Engineer: The target is a short chain dehydrogenase from Bacteroidota, possibly just one domain of it: MKSALITGANNSIGFEVARALLKRGYFVFLGSRNLENGLKAVEKLKSDGLTKVEAVQLDVTDEFSIKAAHEH

The starting antibody Fv, numbered sequentially along its heavy (H:) and light (L:) chains, is: VH: QVQLQQSGAELVRPGTSVKMSCKAAGYTSKQNYLGWIKQRPGHGLEWIGDIDIKYRSVNYNEKFKVKATLTADTSSVTAYMQLSSLTSEDSAIYYCTRTVVRMFDYWGQGTLVTVSA VL: DIVMTQSPSSLAMSVGQKVTLSCKSSQSLRAIGSSANLLAWYQQKPGQSPKMLVYFASKRASGVPDRFIGSGSGTDFTLTISSVQAEDLADYFCQQFFGAPLTFGAGTKLELK

Predicted complex (target, then binder):
Amino acid sequence: MKSALITGANNSIGFEVARALLKRGYFVFLGSRNLENGLKAVEKLKSDGLTKVEAVQLDVTDEFSIKAAHEH
Amino acid sequence: QVQLQQSGAELVRPGTSVKMSCKAAGYTSKQNYLGWIKQRPGHGLEWIGDIDIKYRSVNYNEKFKVKATLTADTSSVTAYMQLSSLTSEDSAIYYCTRTVVRMFDYWGQGTLVTVSA
Amino acid sequence: DIVMTQSPSSLAMSVGQKVTLSCKSSQSLRAIGSSANLLAWYQQKPGQSPKMLVYFASKRASGVPDRFIGSGSGTDFTLTISSVQAEDLADYFCQQFFGAPLTFGAGTKLELK
């Protein structure tokens, strides 16, 4: 089982990318600056039966996460 | 601050079972995954599996899914691991860890298991 | 399973020297959907539990001294200790968290001369 890291998952585009990856059998890390927002997104996905997902807190200096969010 | 307190050392005979515990203290219920890592003397680290304390869902390393059984008590924030059909190859230190995004950011002190005839 | 290969298996050094530890994976650890590499480094001092030093290949964990520098991408990763201190005597392990099962390298033992 391969893993993905999606940043900005608390916005509609990032959230739907995460959902699509979960449906394809990936484990998804939801990156956000505010961990509470990431946890809310995880709870929503888990309530929909998509359980291979965890929130991770990322700060604003994390360039690789910021670039990935903007490219999607 | 998370602290993981593991149960004491075990000296057991081959063919028996052992159950060890790991209690988390100072942790909130937001992300309650506890994992287990095996370390034999002179060997590296092997991931056994992890358990979501809240939902009690378990992920096993396939190598260990017959050997190890992971359970939890949500109210006490305690994870348990039972090892069955013990052999000398099960003699090891078993670490409890907090698993965050499949990384291990907090470790318990370890439970030494010695299997001796 | 993703195989993690560490080198050297052991290394003797003097305080103040720069040390570079290698970790290679049998497949890319780059996360799907980002440039992040899903690799962590751990330190285990004699008689102690492991302690996380680095995650996402290059981010230092809280309280870890600046002398510990993780780098690399894809399949090739390094942990550099820019000026080794006496308290850095330990075993060092890399760990991939890209795929299940989660796997560790065999470790590098760092000794004092």

Analyst: All the structures and outcomes here are computed predictions of the binding interface, not measurements.

Engineer: The first swap is L:R30→Q in CDR-L1, where the arginine has no lasting contact with the target. What happens?

Analyst: It is predicted to be harmless, with no real gain, so the starting design remains the incumbent. Glutamine doesn't engage the target either. Elsewhere, H:N59 settles against target K52, while H:Y33 loses target K46 and E54. The charge at L:30 appears dispensable.

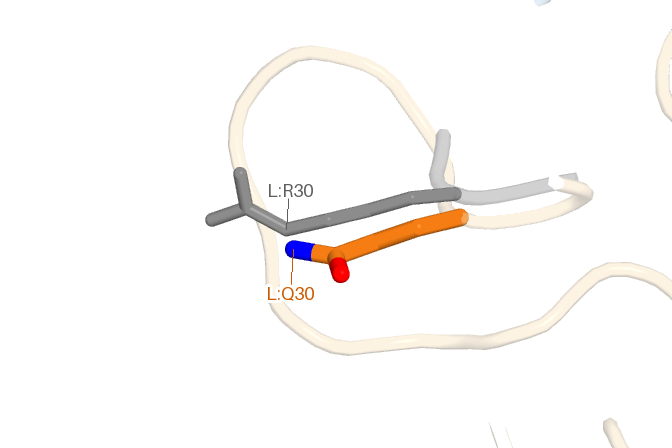
The site of L:R30→Q, with the old side chain in gray and the new in orange; target residues, blue in these close-ups, are too distant to appear here. These views use one predicted model apiece and draw its polar contacts as dashes; the text goes by what most predictions agree on, which may be fewer bonds.

Engineer: In CDR-L2, L:K59 lies against target D62 and F64. What about L:K59→L?

Analyst: Predicted affinity hardly moves, and the incumbent stands. Leucine keeps F64 but gives up D62, and L:F56 loses target V56. Either hydrocarbon chain can rest against an aromatic ring, and the lysine's charge seems to add little.

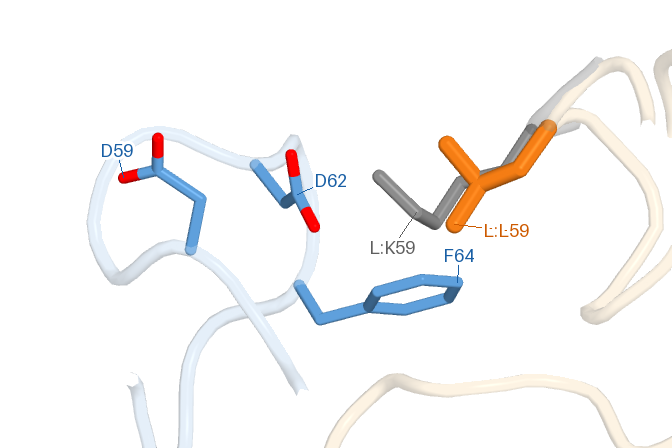
L:K59→L with target D59, D62 and F64.

Engineer: L:I32 in CDR-L1 makes backbone hydrogen bonds with target S3 and L5, and nestles against S3, A4 and Y26. How does L:I32→V fare?

Analyst: The swap is predicted to be tolerated, though it isn't kept. Valine retains the backbone bonds and the A4 and Y26 contacts, losing only the packing against S3, while H:Q31 gains target E54. Both residues are beta-branched and suit an extended backbone, which probably preserves the pairing.

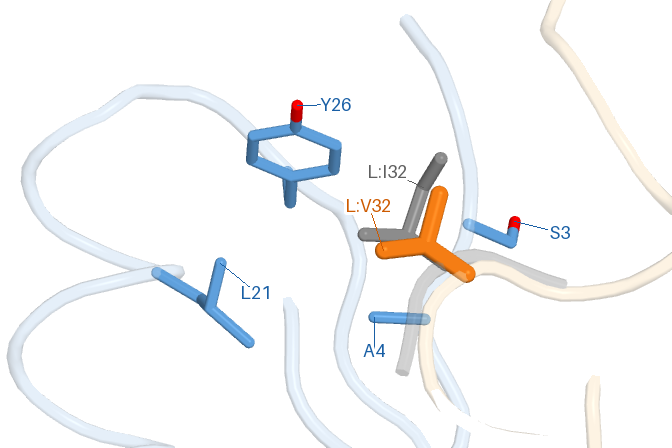
L:I32→V with target S3, A4, L21 and Y26.

Engineer: Further along that loop, L:S35 just grazes target F64. What does L:S35→N do?

Analyst: The variant is level with the incumbent by the score and is set aside. Asparagine finds no consistent partner. L:I32 picks up target K2 and L:A31 loses target A4, so the loop seems to adjust without net benefit.

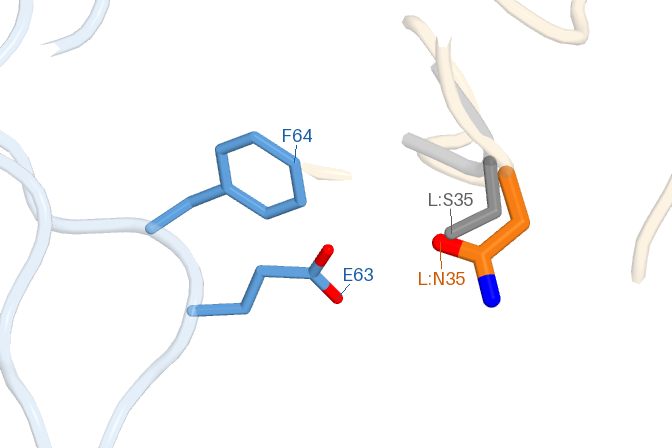
L:S35→N with target E63 and F64.

Engineer: L:F98 in CDR-L3 leans on target K2 and hydrogen-bonds to target S3 through its backbone. What comes of L:F98→G?

Analyst: This variant is predicted to bind more tightly and becomes the incumbent. Glycine keeps the backbone-to-backbone bond with S3, though the other S3 bond and the K2 contact go. The antibody repositions, bringing H:V100, L:M52 and L:Y55 against target I66. Meanwhile, H:Y55 loses its hydrogen bond to target E43, L:A31 leaves A4, and the L:I32 packing against S3 disappears.

Removing the ring and loosening the backbone may let the antibody settle where it can cover the hydrophobic I66.

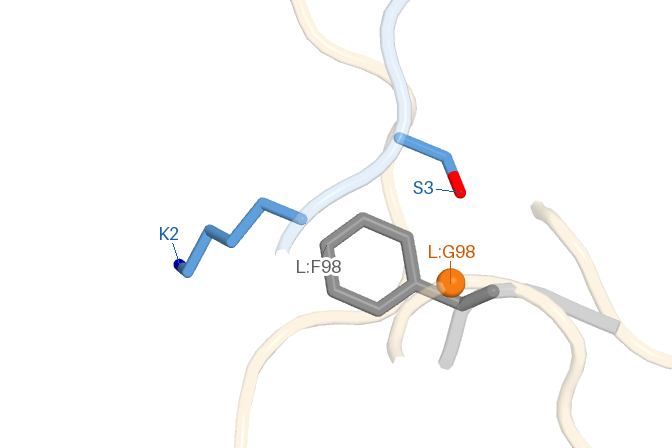
L:F98→G with target K2 and S3.

Engineer: In this incumbent, L:S35 has no persistent contact. How does L:S35→N behave here?

Analyst: Predicted affinity is essentially unchanged, so serine stays. Asparagine still doesn't engage the target, although H:D105 gains a hydrogen bond to target H70. Either small polar residue appears acceptable in both arrangements.

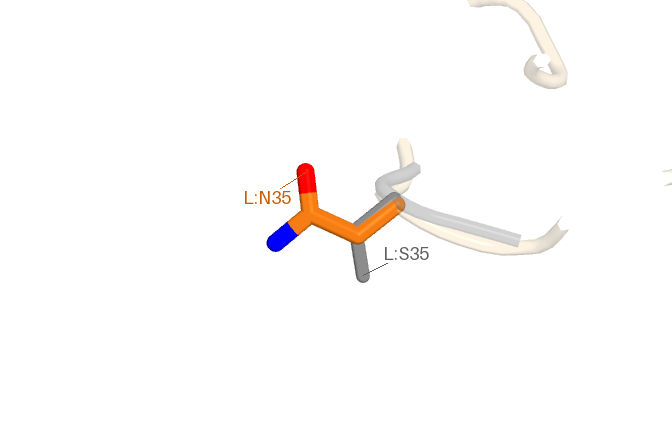
L:S35→N in the L:G98 background, with no target residue near enough to draw.

Engineer: In CDR-H3, H:M103 rests against target I66. What is the effect of H:M103→Y?

Analyst: It is predicted to be harmful and is dropped. The complex no longer has a reliable predicted arrangement, so I can't describe new contacts. Perhaps flexible methionine fits a space that a rigid, bulkier ring cannot.

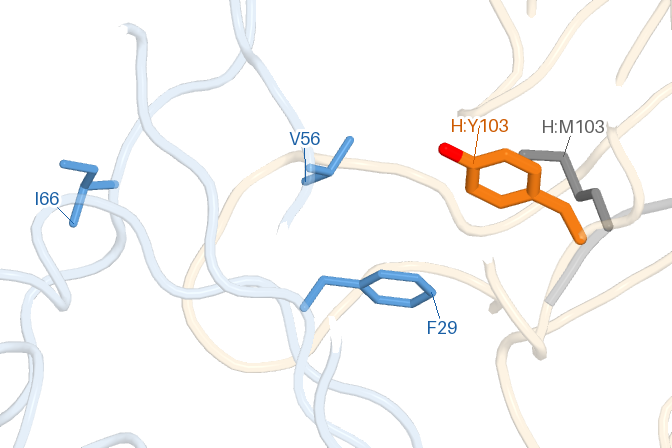
H:M103→Y with target F29, V56 and I66.

Engineer: Its neighbor H:R102 lies against target F27 and F29. And H:R102→V?

Analyst: That variant is predicted to bind far more weakly, so arginine stays. The valine version cannot be placed on the target with confidence. Arginine's long chain and flat, charged guanidinium group suit aromatic faces, and short, branched valine likely lacks the reach, hydrophobic though it is.

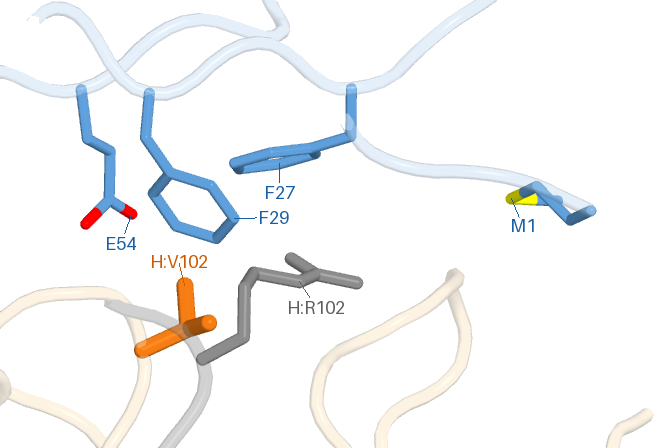
H:R102→V with target M1, F27, F29 and E54.

Engineer: At the base of CDR-H3, H:R98 has no stable contact with the target. What about H:R98→E?

Analyst: Predicted affinity decreases sharply, and the incumbent holds. No trustworthy binding arrangement emerges, and direct contacts don't explain the loss. An arginine here often supports the loop by pairing with an aspartate at its other end, plausibly H:D105. Reversing the charge could disturb that support.

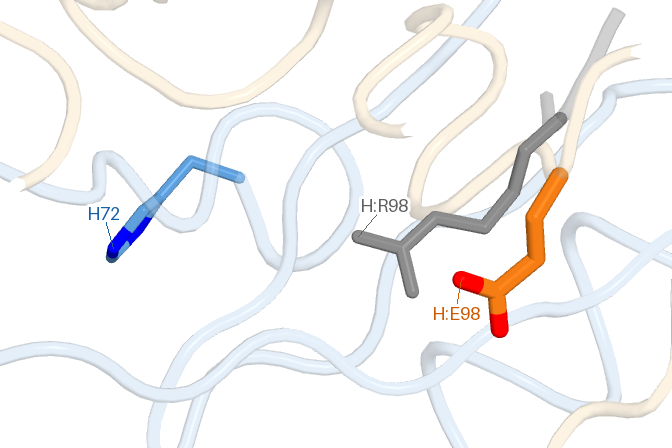
H:R98→E with target H72.

Engineer: H:V100, in the same loop, touches target I66. How does H:V100→H compare?

Analyst: It is predicted to be tolerated but no better, so valine remains. Histidine keeps I66 and adds a hydrogen bond to target E54. H:Y27 also reaches target H72, and H:Y33 bonds to the backbone of target T51. The cost of taking polar groups out of water may cancel what the new bonds offer.

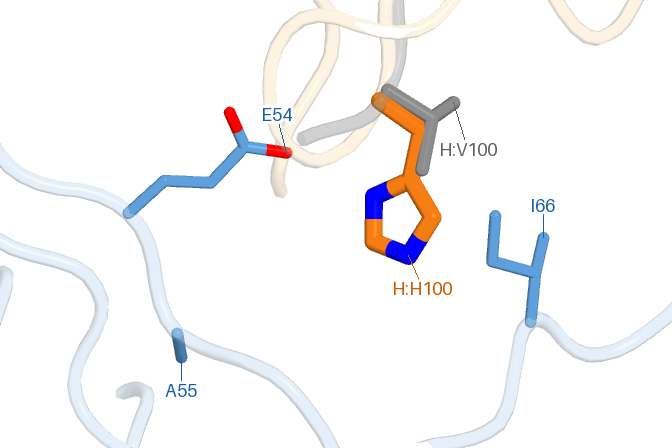
H:V100→H with target E54, A55 and I66.

Engineer: Back in CDR-L1, L:G33 only brushes target L5. What follows from L:G33→F?

Analyst: It comes out about even by the score and isn't carried forward. The ring reaches target I6 and L21, a sensible hydrophobic match. Losing glycine's backbone freedom may offset that, but the contacts alone don't say.

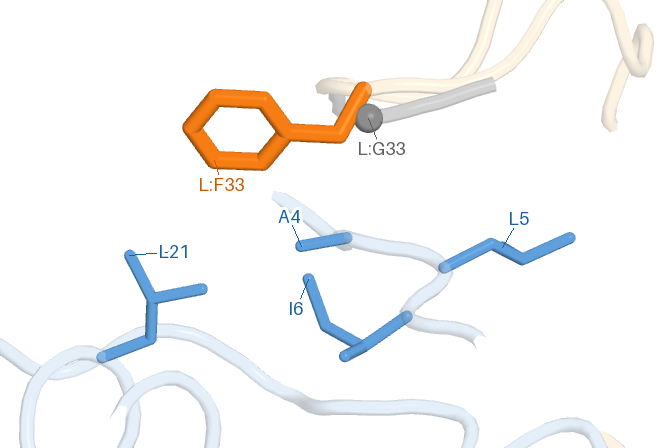
L:G33→F with target A4, L5, I6 and L21.

Engineer: L:K59 now forms a salt bridge with target E63. What does L:K59→N do?

Analyst: The swap is predicted to be harmless, and the incumbent is unchanged. Asparagine loses the bridge and only skims E63 and target F64, while L:G98 gains another hydrogen bond to target S3. Together with the earlier leucine result, this suggests the position needs no positive charge.

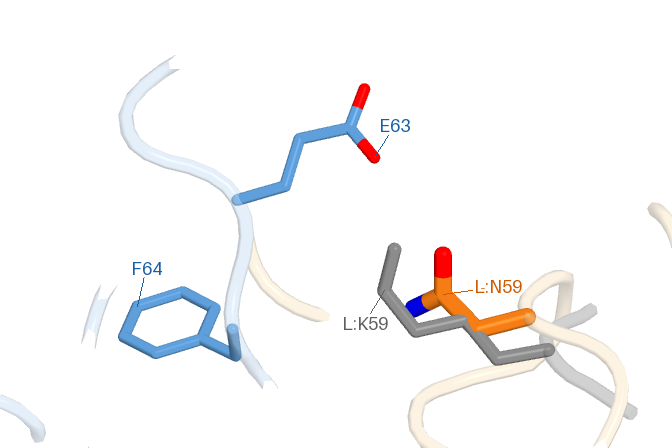
L:K59→N with target E63 and F64.

Engineer: Also in CDR-L2, L:F56 sits against target F64. How about L:F56→L?

Analyst: The variant is inferior by the score, so phenylalanine stays. Leucine still touches F64, but L:M52 loses target I66 and L:F97 loses target F29. The broad ring probably fits F64 better and may help seat the light chain against the surrounding hydrophobic surface.

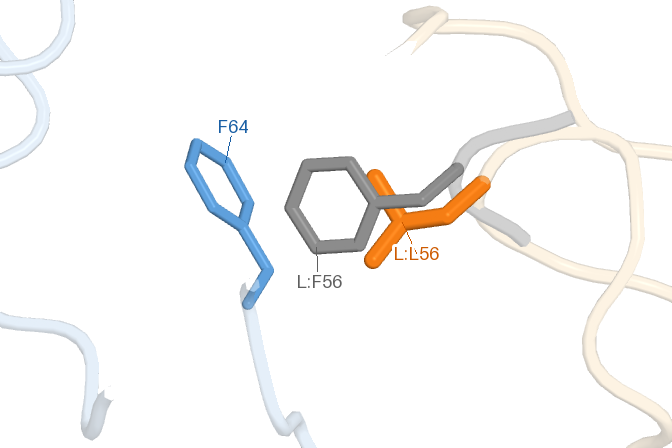
L:F56→L with target F64.

Engineer: L:P101 in CDR-L3 makes no sustained contact with the target. What happens with L:P101→V?

Analyst: Predicted affinity increases greatly, and this variant becomes the incumbent. Valine doesn't engage the target either, so the changes lie elsewhere. H:Y33 bonds to the backbone of target T51, and H:R98 to that of target A69. H:N59 trades its hydrogen bond with target K52 for contact with target F27. L:F97 leaves target F29, and L:A100 loses its backbone bond with target M1.

The effect looks indirect: releasing proline's backbone constraint may reshape CDR-L3 and let both chains sit better. No single contact clearly explains the size of the gain.

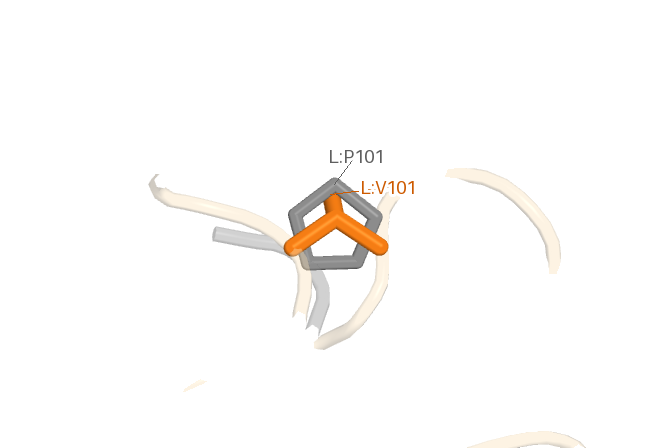
L:P101→V, with no target residue close enough to show.

Engineer: In CDR-H2, H:S57 touches target T51. What about H:S57→L?

Analyst: It is predicted to be damaging and isn't kept. Leucine still meets T51, and L:F56 gains target V56. However, H:Y33 loses its bond to the T51 backbone, H:K54 its salt bridge with target E43, and L:I32 its contact with target M1. The larger, nonpolar side chain may crowd this polar region and displace its neighbors.

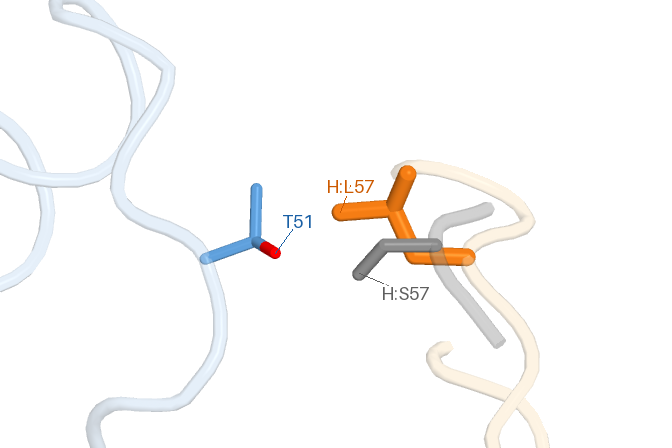
H:S57→L with target T51.

Engineer: Which design is best overall?

Analyst: The one carrying L:F98→G and L:P101→V. It is far superior to the start by the score, though its predicted interface is only moderately confident. Its sequence is: VH: QVQLQQSGAELVRPGTSVKMSCKAAGYTSKQNYLGWIKQRPGHGLEWIGDIDIKYRSVNYNEKFKVKATLTADTSSVTAYMQLSSLTSEDSAIYYCTRTVVRMFDYWGQGTLVTVSA VL: DIVMTQSPSSLAMSVGQKVTLSCKSSQSLRAIGSSANLLAWYQQKPGQSPKMLVYFASKRASGVPDRFIGSGSGTDFTLTISSVQAEDLADYFCQQFGGAVLTFGAGTKLELK

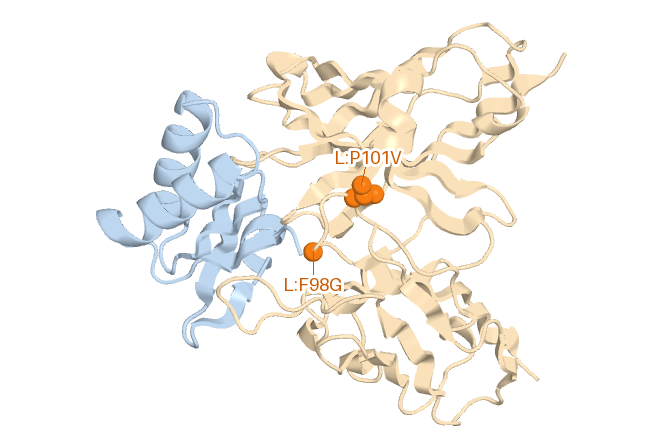
The final complex, with the target in pale blue, the antibody in pale orange and the side chains that differ from the start as orange spheres.

Engineer: So what does this target want from a binder?

Analyst: The predictions favor backbone pairing with the target's N-terminal stretch: L:I32 with target S3 and L5, and L:G98 with target K2 and S3. Isoleucine or valine serves at L:32. In CDR-L3, glycine is preferred to phenylalanine at L:98 and, with that in place, valine to proline at L:101, probably for the loop shape they allow.

They also favor covering the target's hydrophobic surface with side chains of suitable shape: the long H:R102 across target F27 and F29, the aromatic L:F56 against target F64, and H:V100, L:M52 and L:Y55 around target I66. H:M103 is best left as methionine, H:R98 positive and H:S57 small. H:Y33 and H:D52 bond to target K46, and H:K54 pairs with target E43, though no swap tests those residues directly.

The changes to avoid, by these predictions, are a short side chain at H:102, an acid at H:98, a bulky ring at H:103, and leucine at L:56 or H:57. The swaps at L:30, L:33, L:35 and L:59 make little predicted difference, and added contacts alone don't ensure tighter predicted binding.